The site on this target, a phosphoribosylanthranilate isomerase from Candidatus Colwellbacteria, poses a mixed chemical problem. Its helices, strands and loops place hydrophobic side chains among polar and charged ones, so a binder must cover nonpolar surface without stranding groups that need water or a hydrogen-bonding partner. Our binder is a 70-residue helical miniprotein. All structures and binding effects below are computed, and only experiments could confirm them.

Target sequence: MNNFQLFLEIARHLNKINITPILYGSLGLSIAIRTPLTINDVDILVPDEFIKEKWPELMEEVTSLDFELKDEKEHEFIRGAETIAFASYKTLEDVSFTTNDLQKTEEENVSFYTLSPEQCLAVYQYCLKDSYRQDTKKKTDSEKIILIENYLKKNNN

Starting binder sequence: GAEEIDRLFAELMEFFDGRPSDAPFLEWEALSGIADLKRNFDSMDPEGQAAARREARELLAKVKERRAAQ

Backbone model:
Amino acid sequence: MNNFQLFLEIARHLNKINITPILYGSLGLSIAIRTPLTINDVDILVPDEFIKEKWPELMEEVTSLDFELKDEKEHEFIRGAETIAFASYKTLEDVSFTTNDLQKTEEENVSFYTLSPEQCLAVYQYCLKDSYRQDTKKKTDSEKIILIENYLKKNNN
Amino acid sequence: GAEEIDRLFAELMEFFDGRPSDAPFLEWEALSGIADLKRNFDSMDPEGQAAARREARELLAKVKERRAAQ
């Protein structure tokens, strides 16, 4: 099962508990610019309450799919070779977006949000400026920024 | 060998570059599939390599067919 199908499996169950997840991270970027990238995990944003006071509810839903909690601080789960990680919708506040700014998409009767290439660019530009981010991650962020900028030039010129 | 897979991947990248699509997830799945075949090609036996070339051609044809139907 490819990483987008893994995302849809998770998102389908989240929809049942009234969560419209955001397809985030390198998978979201890879799809947005139609460029294959190395994808080590599936990053998913959910409403802040599911990272905080409703965390047990999210954990119960994810573990019912045979995932095991690997890292509670990072909200990371593993099932065989598959890795998923959750974070809050509030992650987007750092780049001044809310879900109202995102495209809502339906695929295989699953509803989710996606970021545009421009929105992905803003996210990685923010990550590059973060003084606590490791130098190796900043190099990867810079490479992704270049890929996005090249995509935007070809599609806007 | 691997030259055909590289050529098919490059063709797919050129085909999608700068073009709008009503099936972006289908297109991404084809790109990702051919990229995986490309990455693993040299580790396959000859039968596996022949199957990989066929699969890559099929993935490319599927995307072209979808685009032609728009």

At the start, the binder's second helix makes most of the contacts. Its Phe25 and Trp28 lie against the target's Phe4 and Ile31, and its Leu31 and Ala35 against the target's Pro36. Polar contacts link the binder's Asp17 to the target's Lys154, Glu27 to Arg34, and Glu29 to Asn2 and Gln5. Every substitution below is in the binder, and each design is built from, and compared with, the best design so far.

## Design 1: position 9

Phe9Tyr is predicted to be advantageous and is carried forward. In the binder's first helix, either ring rests against the target's Pro36, a common pairing of aromatic and proline surfaces. The new contact appears elsewhere, as a backbone hydrogen bond from the binder's Arg19 to the target's Arg34. The added hydroxyl may therefore act indirectly, by adjusting how the binder sits.

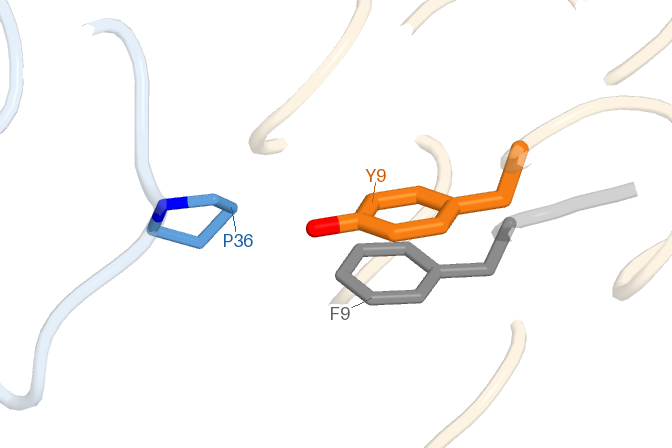
Phe9Tyr beside the target's Pro36, with the old side chain in gray, the new one in orange and target residues in blue. The close-ups each come from a single predicted structure, whose polar contacts are dashed; the text goes by what most predictions agree on, which may be fewer bonds.

## Design 2: position 19

Arg19Asp scores far below the best design so far and is dropped. This loop residue supplies the backbone hydrogen bond to the target's Arg34, and with aspartate the binder has no reliable placement. Aspartate has the same backbone atoms, so the contact alone does not explain the result; reversed charge or altered loop shape may be responsible.

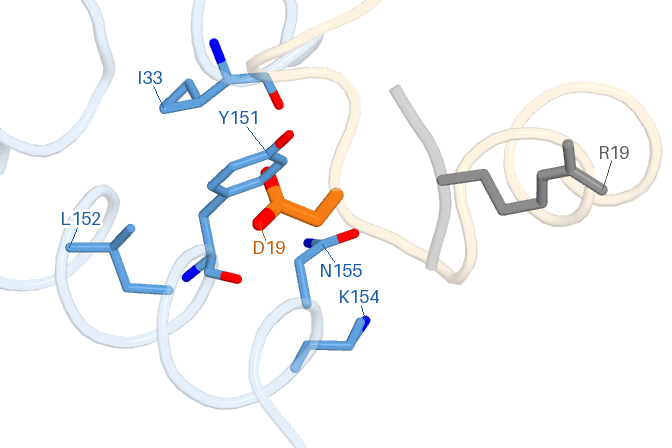
Arg19Asp, overlaid on the earlier pose, with target residues including Ile33, Tyr151 and Lys154.

## Design 3: position 66

Arg66Ala is predicted to be tolerated, scoring about the same, and is not adopted. Neither side chain at this position in the third helix keeps contact with the target, which probably explains the indifference.

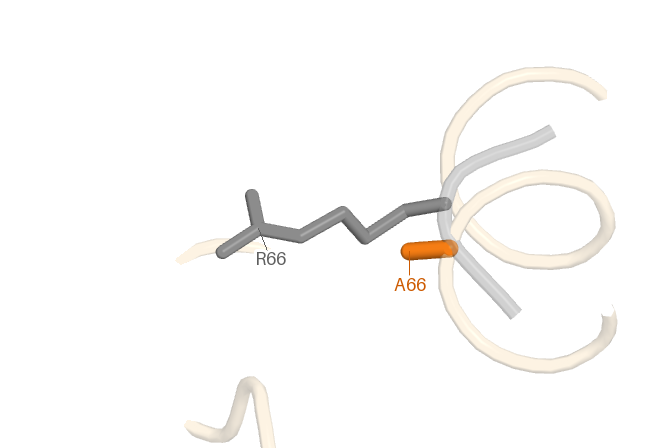
Arg66Ala, with no target residue near enough to be drawn.

## Design 4: positions 13, 38, 39 and 40

With Met13Glu/Lys38Ile/Arg39Glu/Asn40Glu, the modelled interface improves, and all four substitutions are kept. Met13, in the first helix, only grazes the target's Arg34, and Glu13 makes no lasting contact. The other positions, in the second helix, make none before or after. The binder becomes more negative, which might suit the target's Arg34 and Lys154, but the contacts offer no explanation and no single substitution can be credited.

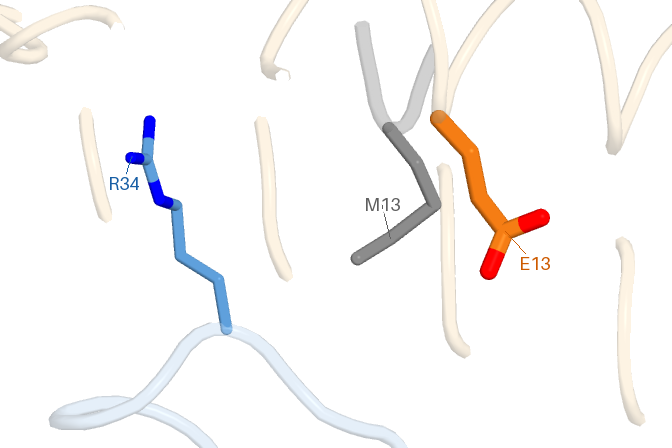
Met13Glu near the target's Arg34.

## Design 5: position 29

The predicted effect of Glu29Thr is strongly negative, so Glu29 stays. From the second helix, the glutamate hydrogen-bonds to the target's Asn2 and Gln5 and lies against Asn2 and Phe4. With threonine, the binding arrangement becomes uncertain. This short, branched side chain probably cannot reach those amides, and it is also less comfortable in a helix.

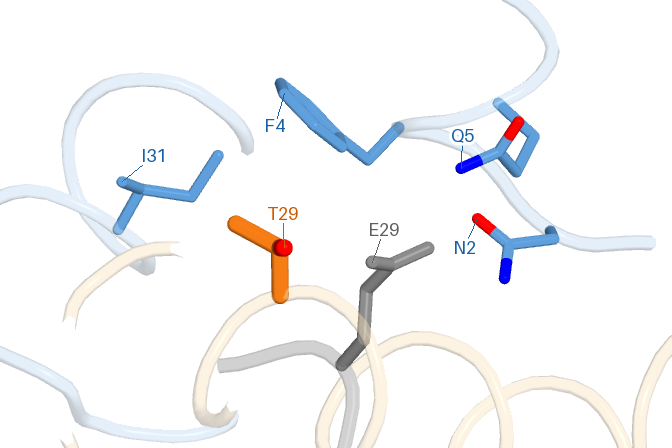
Glu29Thr with the target's Asn2, Phe4, Gln5 and Ile31.

## Design 6: positions 19, 25, 27 and 31

Arg19Ile/Phe25Met/Glu27Arg/Leu31Gly is expected to be a much weaker binder and is set aside. No dependable complex emerges. Methionine removes the ring that meets the target's Phe4 and Ile31, arginine replaces the acidic partner of the target's Arg34 with a like charge, glycine removes the side chain covering Pro36, and isoleucine alters the hydrogen-bonding loop. Any of these could contribute.

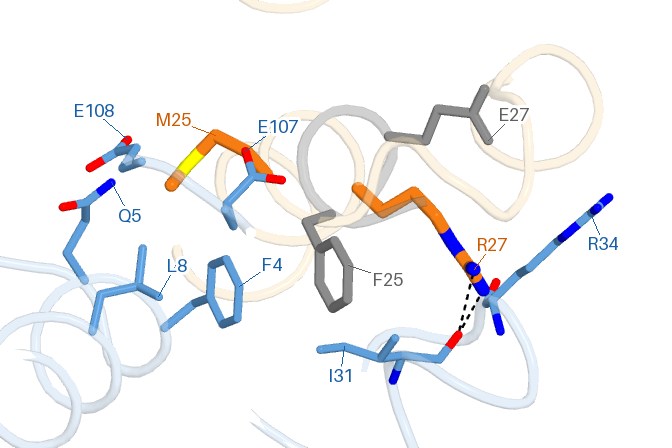
Phe25Met and Glu27Arg with target residues including Phe4, Ile31, Arg34 and Glu107.

## Design 7: position 25

Phe25Ala is predicted to be severely damaging and is discarded. The phenyl ring, on the second helix, bridges the target's helical Phe4 and Ile31 and its strand residues Thr105, Glu107, Phe112 and Thr114. Alanine leaves the binder without a well-defined position, presumably because a methyl group cannot fill so broad a space.

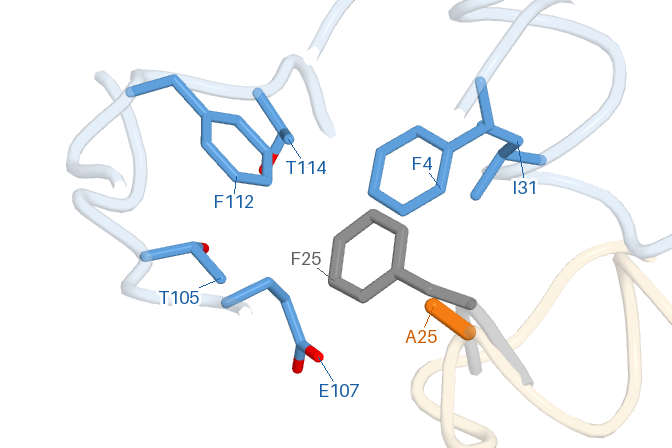
Phe25Ala, overlaid on the earlier pose, with the target's Phe4, Ile31, Thr105, Glu107, Phe112 and Thr114.

## Design 8: position 31

Under Leu31Ala, the modelled interface deteriorates sharply, and leucine is retained. The binder's Leu31, in the second helix, sits against the target's loop residues Arg34 and Pro36. An arginine stem and a proline ring both offer nonpolar surface. Alanine is probably too short to cover them, and the variant cannot be placed with confidence.

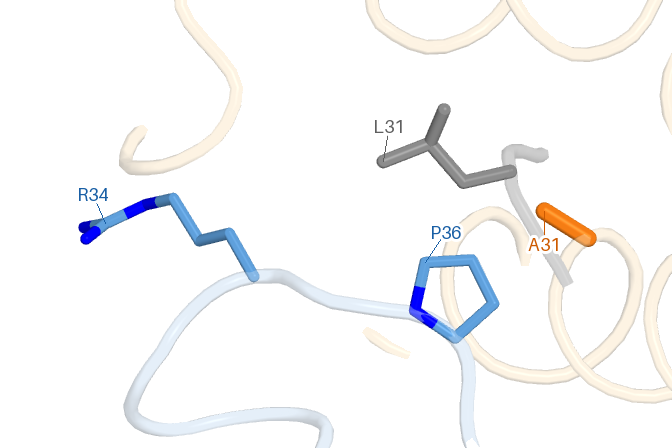
Leu31Ala with the target's Arg34 and Pro36.

## Design 9: position 29

Glu29Tyr scores far below the best design so far and is rejected. No trustworthy arrangement replaces the glutamate's hydrogen bonds to the target's Asn2 and Gln5. Tyrosine has length and a hydroxyl, so taken with threonine it suggests that neither reach nor polarity is enough. The flexible chain and carboxylate may both matter.

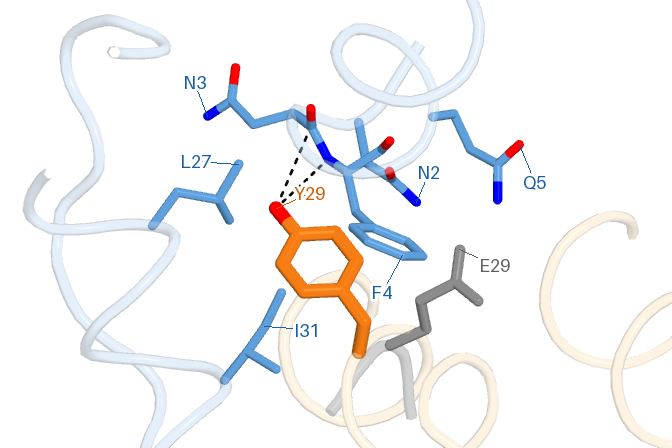
Glu29Tyr with target residues including Asn2, Phe4 and Gln5.

## Design 10: positions 16, 25, 29 and 31

The predicted effect of Phe16Tyr/Phe25Trp/Glu29Gln/Leu31Phe is heavily negative, and none is kept. Each substitution looks conservative, yet the complex loses its definition. Larger side chains arrive at position 16, at the edge of the target's Arg34, at 25, by Phe4 and Phe112, and at 31, by Pro36. Glutamine also removes the charge facing Asn2 and Gln5. Crowding is plausible, but the causes cannot be separated.

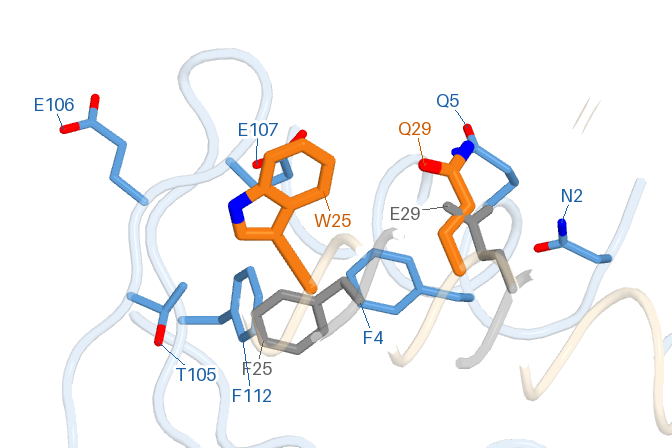
Phe25Trp and Glu29Gln with target residues including Asn2, Phe4, Gln5 and Phe112.

## Design 11: positions 9, 10, 16 and 31

Tyr9Phe/Ala10Glu/Phe16Leu/Leu31Glu is expected to bind much more weakly and is not pursued. Its placement on the target is unresolved. In the parent design, Tyr9 and Phe16 only brush the target's Pro36 and Arg34, respectively, and Ala10 has no consistent contact. Putting a charge in place of Leu31's nonpolar contact is a plausible cause, although this design does not isolate it.

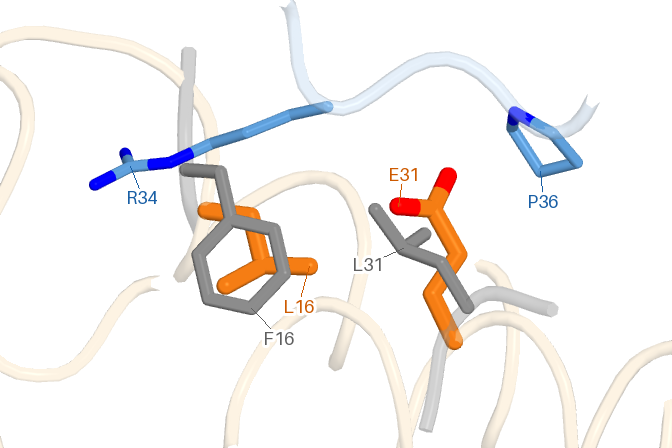
Leu31Glu and Phe16Leu with the target's Arg34 and Pro36.

## Design 12: position 16

Phe16Leu is predicted to be highly advantageous and joins the best design so far. Both side chains, in the first helix, make only marginal contact with the target's Arg34, so the contacts do not account for the gain. Leucine may fit better within the binder itself. Its presence in design 11 shows how a combination can hide a useful substitution.

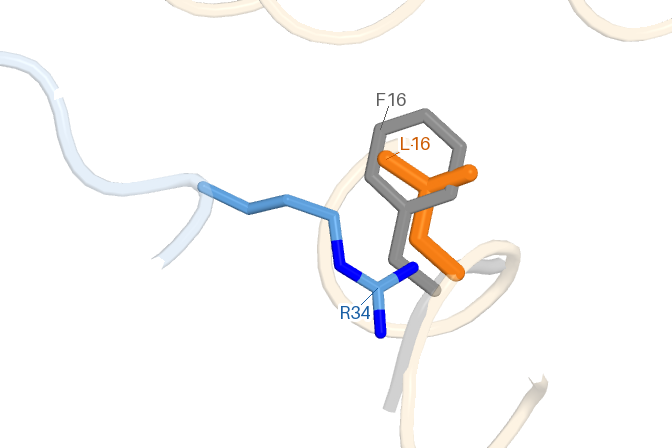
Phe16Leu near the target's Arg34.

## Design 13: position 31

Leu31Tyr scores below the best design so far, so leucine stays. Tyrosine keeps the contacts with the target's Arg34 and Pro36 and also reaches Thr35. Touching more of the target does not guarantee a better fit. Together with the alanine result, this suggests that the loop prefers a medium-sized nonpolar partner.

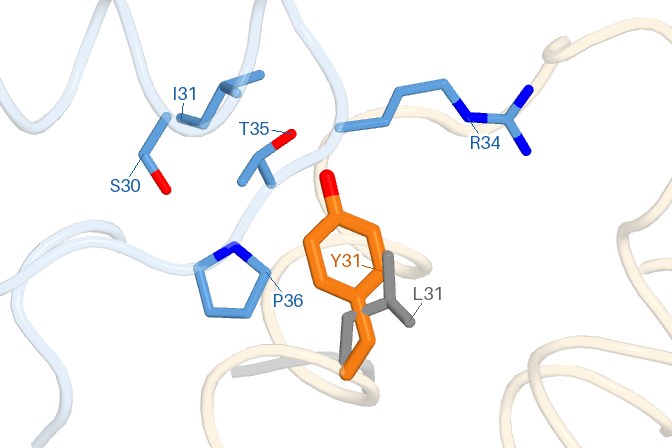
Leu31Tyr with target residues including Arg34, Thr35 and Pro36.

## Design 14: position 9

With Tyr9Asp, the modelled interface deteriorates greatly, and the substitution is dropped. The ring against the target's Pro36 gives way to a small carboxylate, and no convincing complex is found. Since both phenylalanine and tyrosine support this contact, the likely loss is the aromatic surface, perhaps compounded by a charge in nonpolar surroundings.

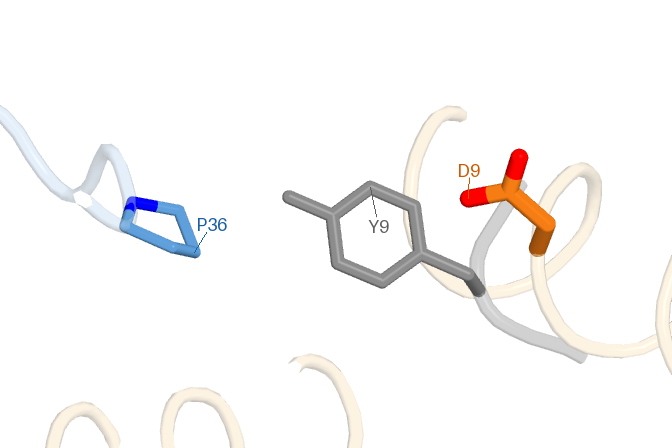
Tyr9Asp, overlaid on the earlier pose, beside the target's Pro36.

## Design 15: position 28

Trp28Gln is predicted to be very damaging and is not kept. The tryptophan, in the second helix, lies against the target's Phe4, Leu27, Ser30 and Ile31 and hydrogen-bonds to Ser30. With glutamine, the binder's position is uncertain. An amide can donate a hydrogen bond but probably cannot replace the indole's broad hydrophobic face.

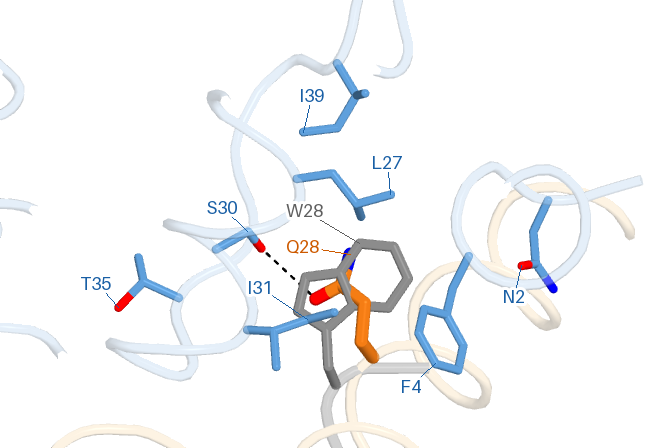
Trp28Gln with target residues including Phe4, Leu27, Ser30 and Ile31.

## Design 16: positions 18, 21, 25 and 28

Gly18Val/Ser21Asp/Phe25Trp/Trp28Arg scores far below the best design so far and is abandoned. It yields no reliable pose. In the binder's loop, Gly18 has no persistent contact and Ser21 just skims the target's Arg34. The likelier causes lie by the target's Phe4 and Ile31, where one ring grows and the other becomes a charged chain, though the loop may contribute too.

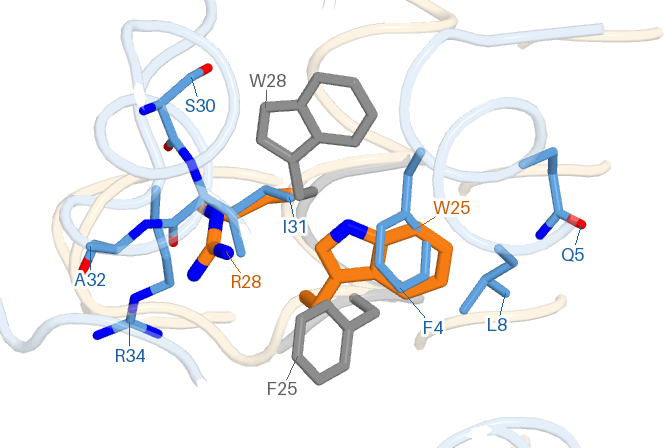
Phe25Trp and Trp28Arg, overlaid on the earlier pose, with target residues including Phe4, Ser30 and Ile31.

## Design 17: positions 9, 24, 25 and 28

For Tyr9Arg/Pro24Ala/Phe25Trp/Trp28Glu, the predicted effect is strongly negative, and the best design so far stands. Again the complex is poorly defined. Charged residues replace the rings facing the target's Pro36 and Leu27, while Pro24, which lightly touches the target's Ile31, is lost. Phe25Trp appears only alongside other substitutions, so its own effect remains unknown.

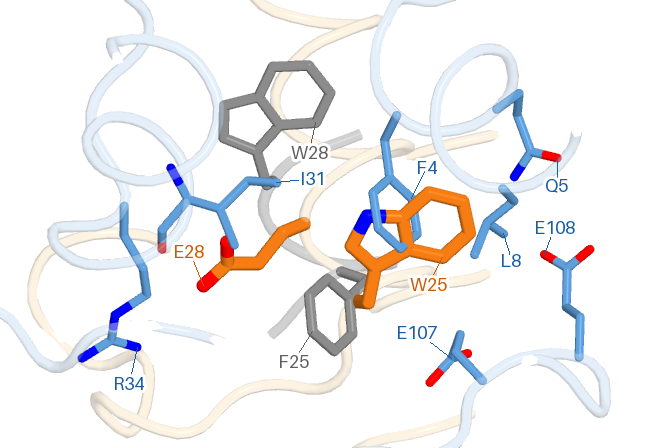
Phe25Trp and Trp28Glu, overlaid on the earlier pose, with target residues including Phe4, Ile31 and Glu107.

## Design 18: position 28

Trp28Phe is expected to give a far weaker binder, so tryptophan remains. Phenylalanine still meets the target's Leu27, Ser30 and Ile31, but loses the contact with Phe4 and the hydrogen bond to Ser30. The binder's Tyr9 also loses its contact with Pro36. Read alongside glutamine, this suggests that the site wants both the indole's size and its NH donor.

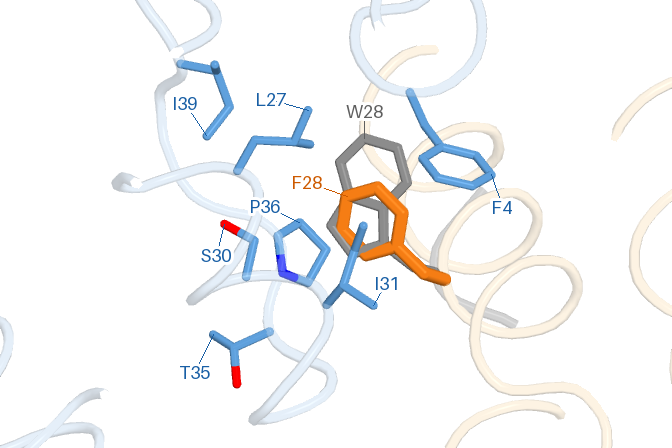
Trp28Phe with target residues including Phe4, Leu27, Ser30 and Ile31.

## Design 19: positions 9, 24, 25 and 27

With Tyr9Phe/Pro24Glu/Phe25Lys/Glu27Ala, the modelled interface deteriorates severely, and the set is discarded. The binder has no clear placement. Lysine puts a charge where a ring met the target's Phe4 and Phe112, alanine removes the salt bridge to Arg34, glutamate replaces the proline beside the target's Ile31, and the gain from design 1 is undone. Their individual shares are unknown.

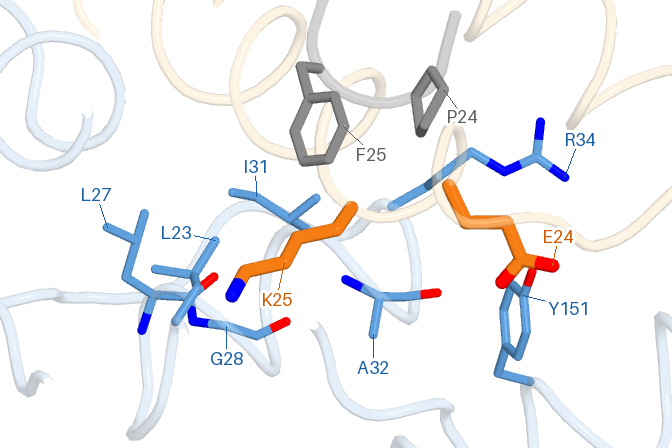
Phe25Lys and Pro24Glu, overlaid on the earlier pose, with target residues including Leu27, Ile31 and Arg34.

## The resulting binder

The best overall is design 12, carrying Phe9Tyr/Met13Glu/Phe16Leu/Lys38Ile/Arg39Glu/Asn40Glu. It scores far above the start, and its interface is predicted with confidence.

Final binder sequence: GAEEIDRLYAELEEFLDGRPSDAPFLEWEALSGIADLIEEFDSMDPEGQAAARREARELLAKVKERRAAQ

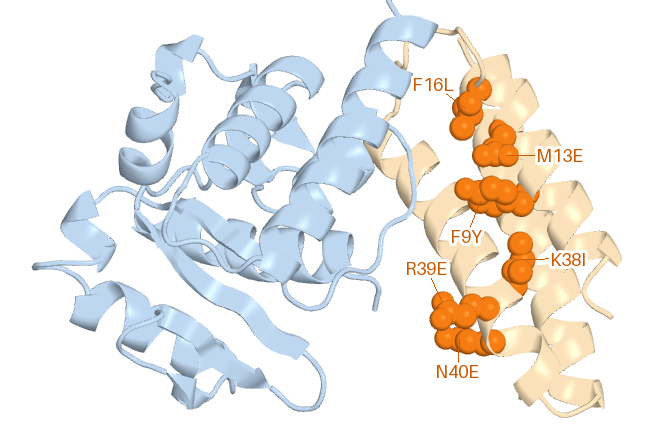
The final complex, with the target in pale blue, the binder in pale orange and side chains that differ from the start as orange spheres.

The predictions favor a binder whose second helix presents two aromatic side chains: Phe25, spanning the target's Phe4, Ile31 and nearby strands, and Trp28, covering Phe4 and Leu27 while hydrogen-bonding to Ser30. At the target's Pro36, they favor a medium-sized aliphatic residue at binder position 31 and a ring, preferably tyrosine, at 9. Glutamate is preferred at 29, facing the target's Asn2 and Gln5, as is arginine over aspartate at 19. The salt bridges from the binder's Asp17 to Lys154 and Glu27 to Arg34 persist, as does Ala35's contact with Pro36, though none is tested alone.

The predictions argue against shrinking the side chains at binder positions 25, 28 and 31, placing tyrosine at 31, or putting aspartate at 9. The gains come at the margins, from Tyr9, Leu16 and the more acidic group of substitutions at 13 and 38 to 40, with the central contacts left intact.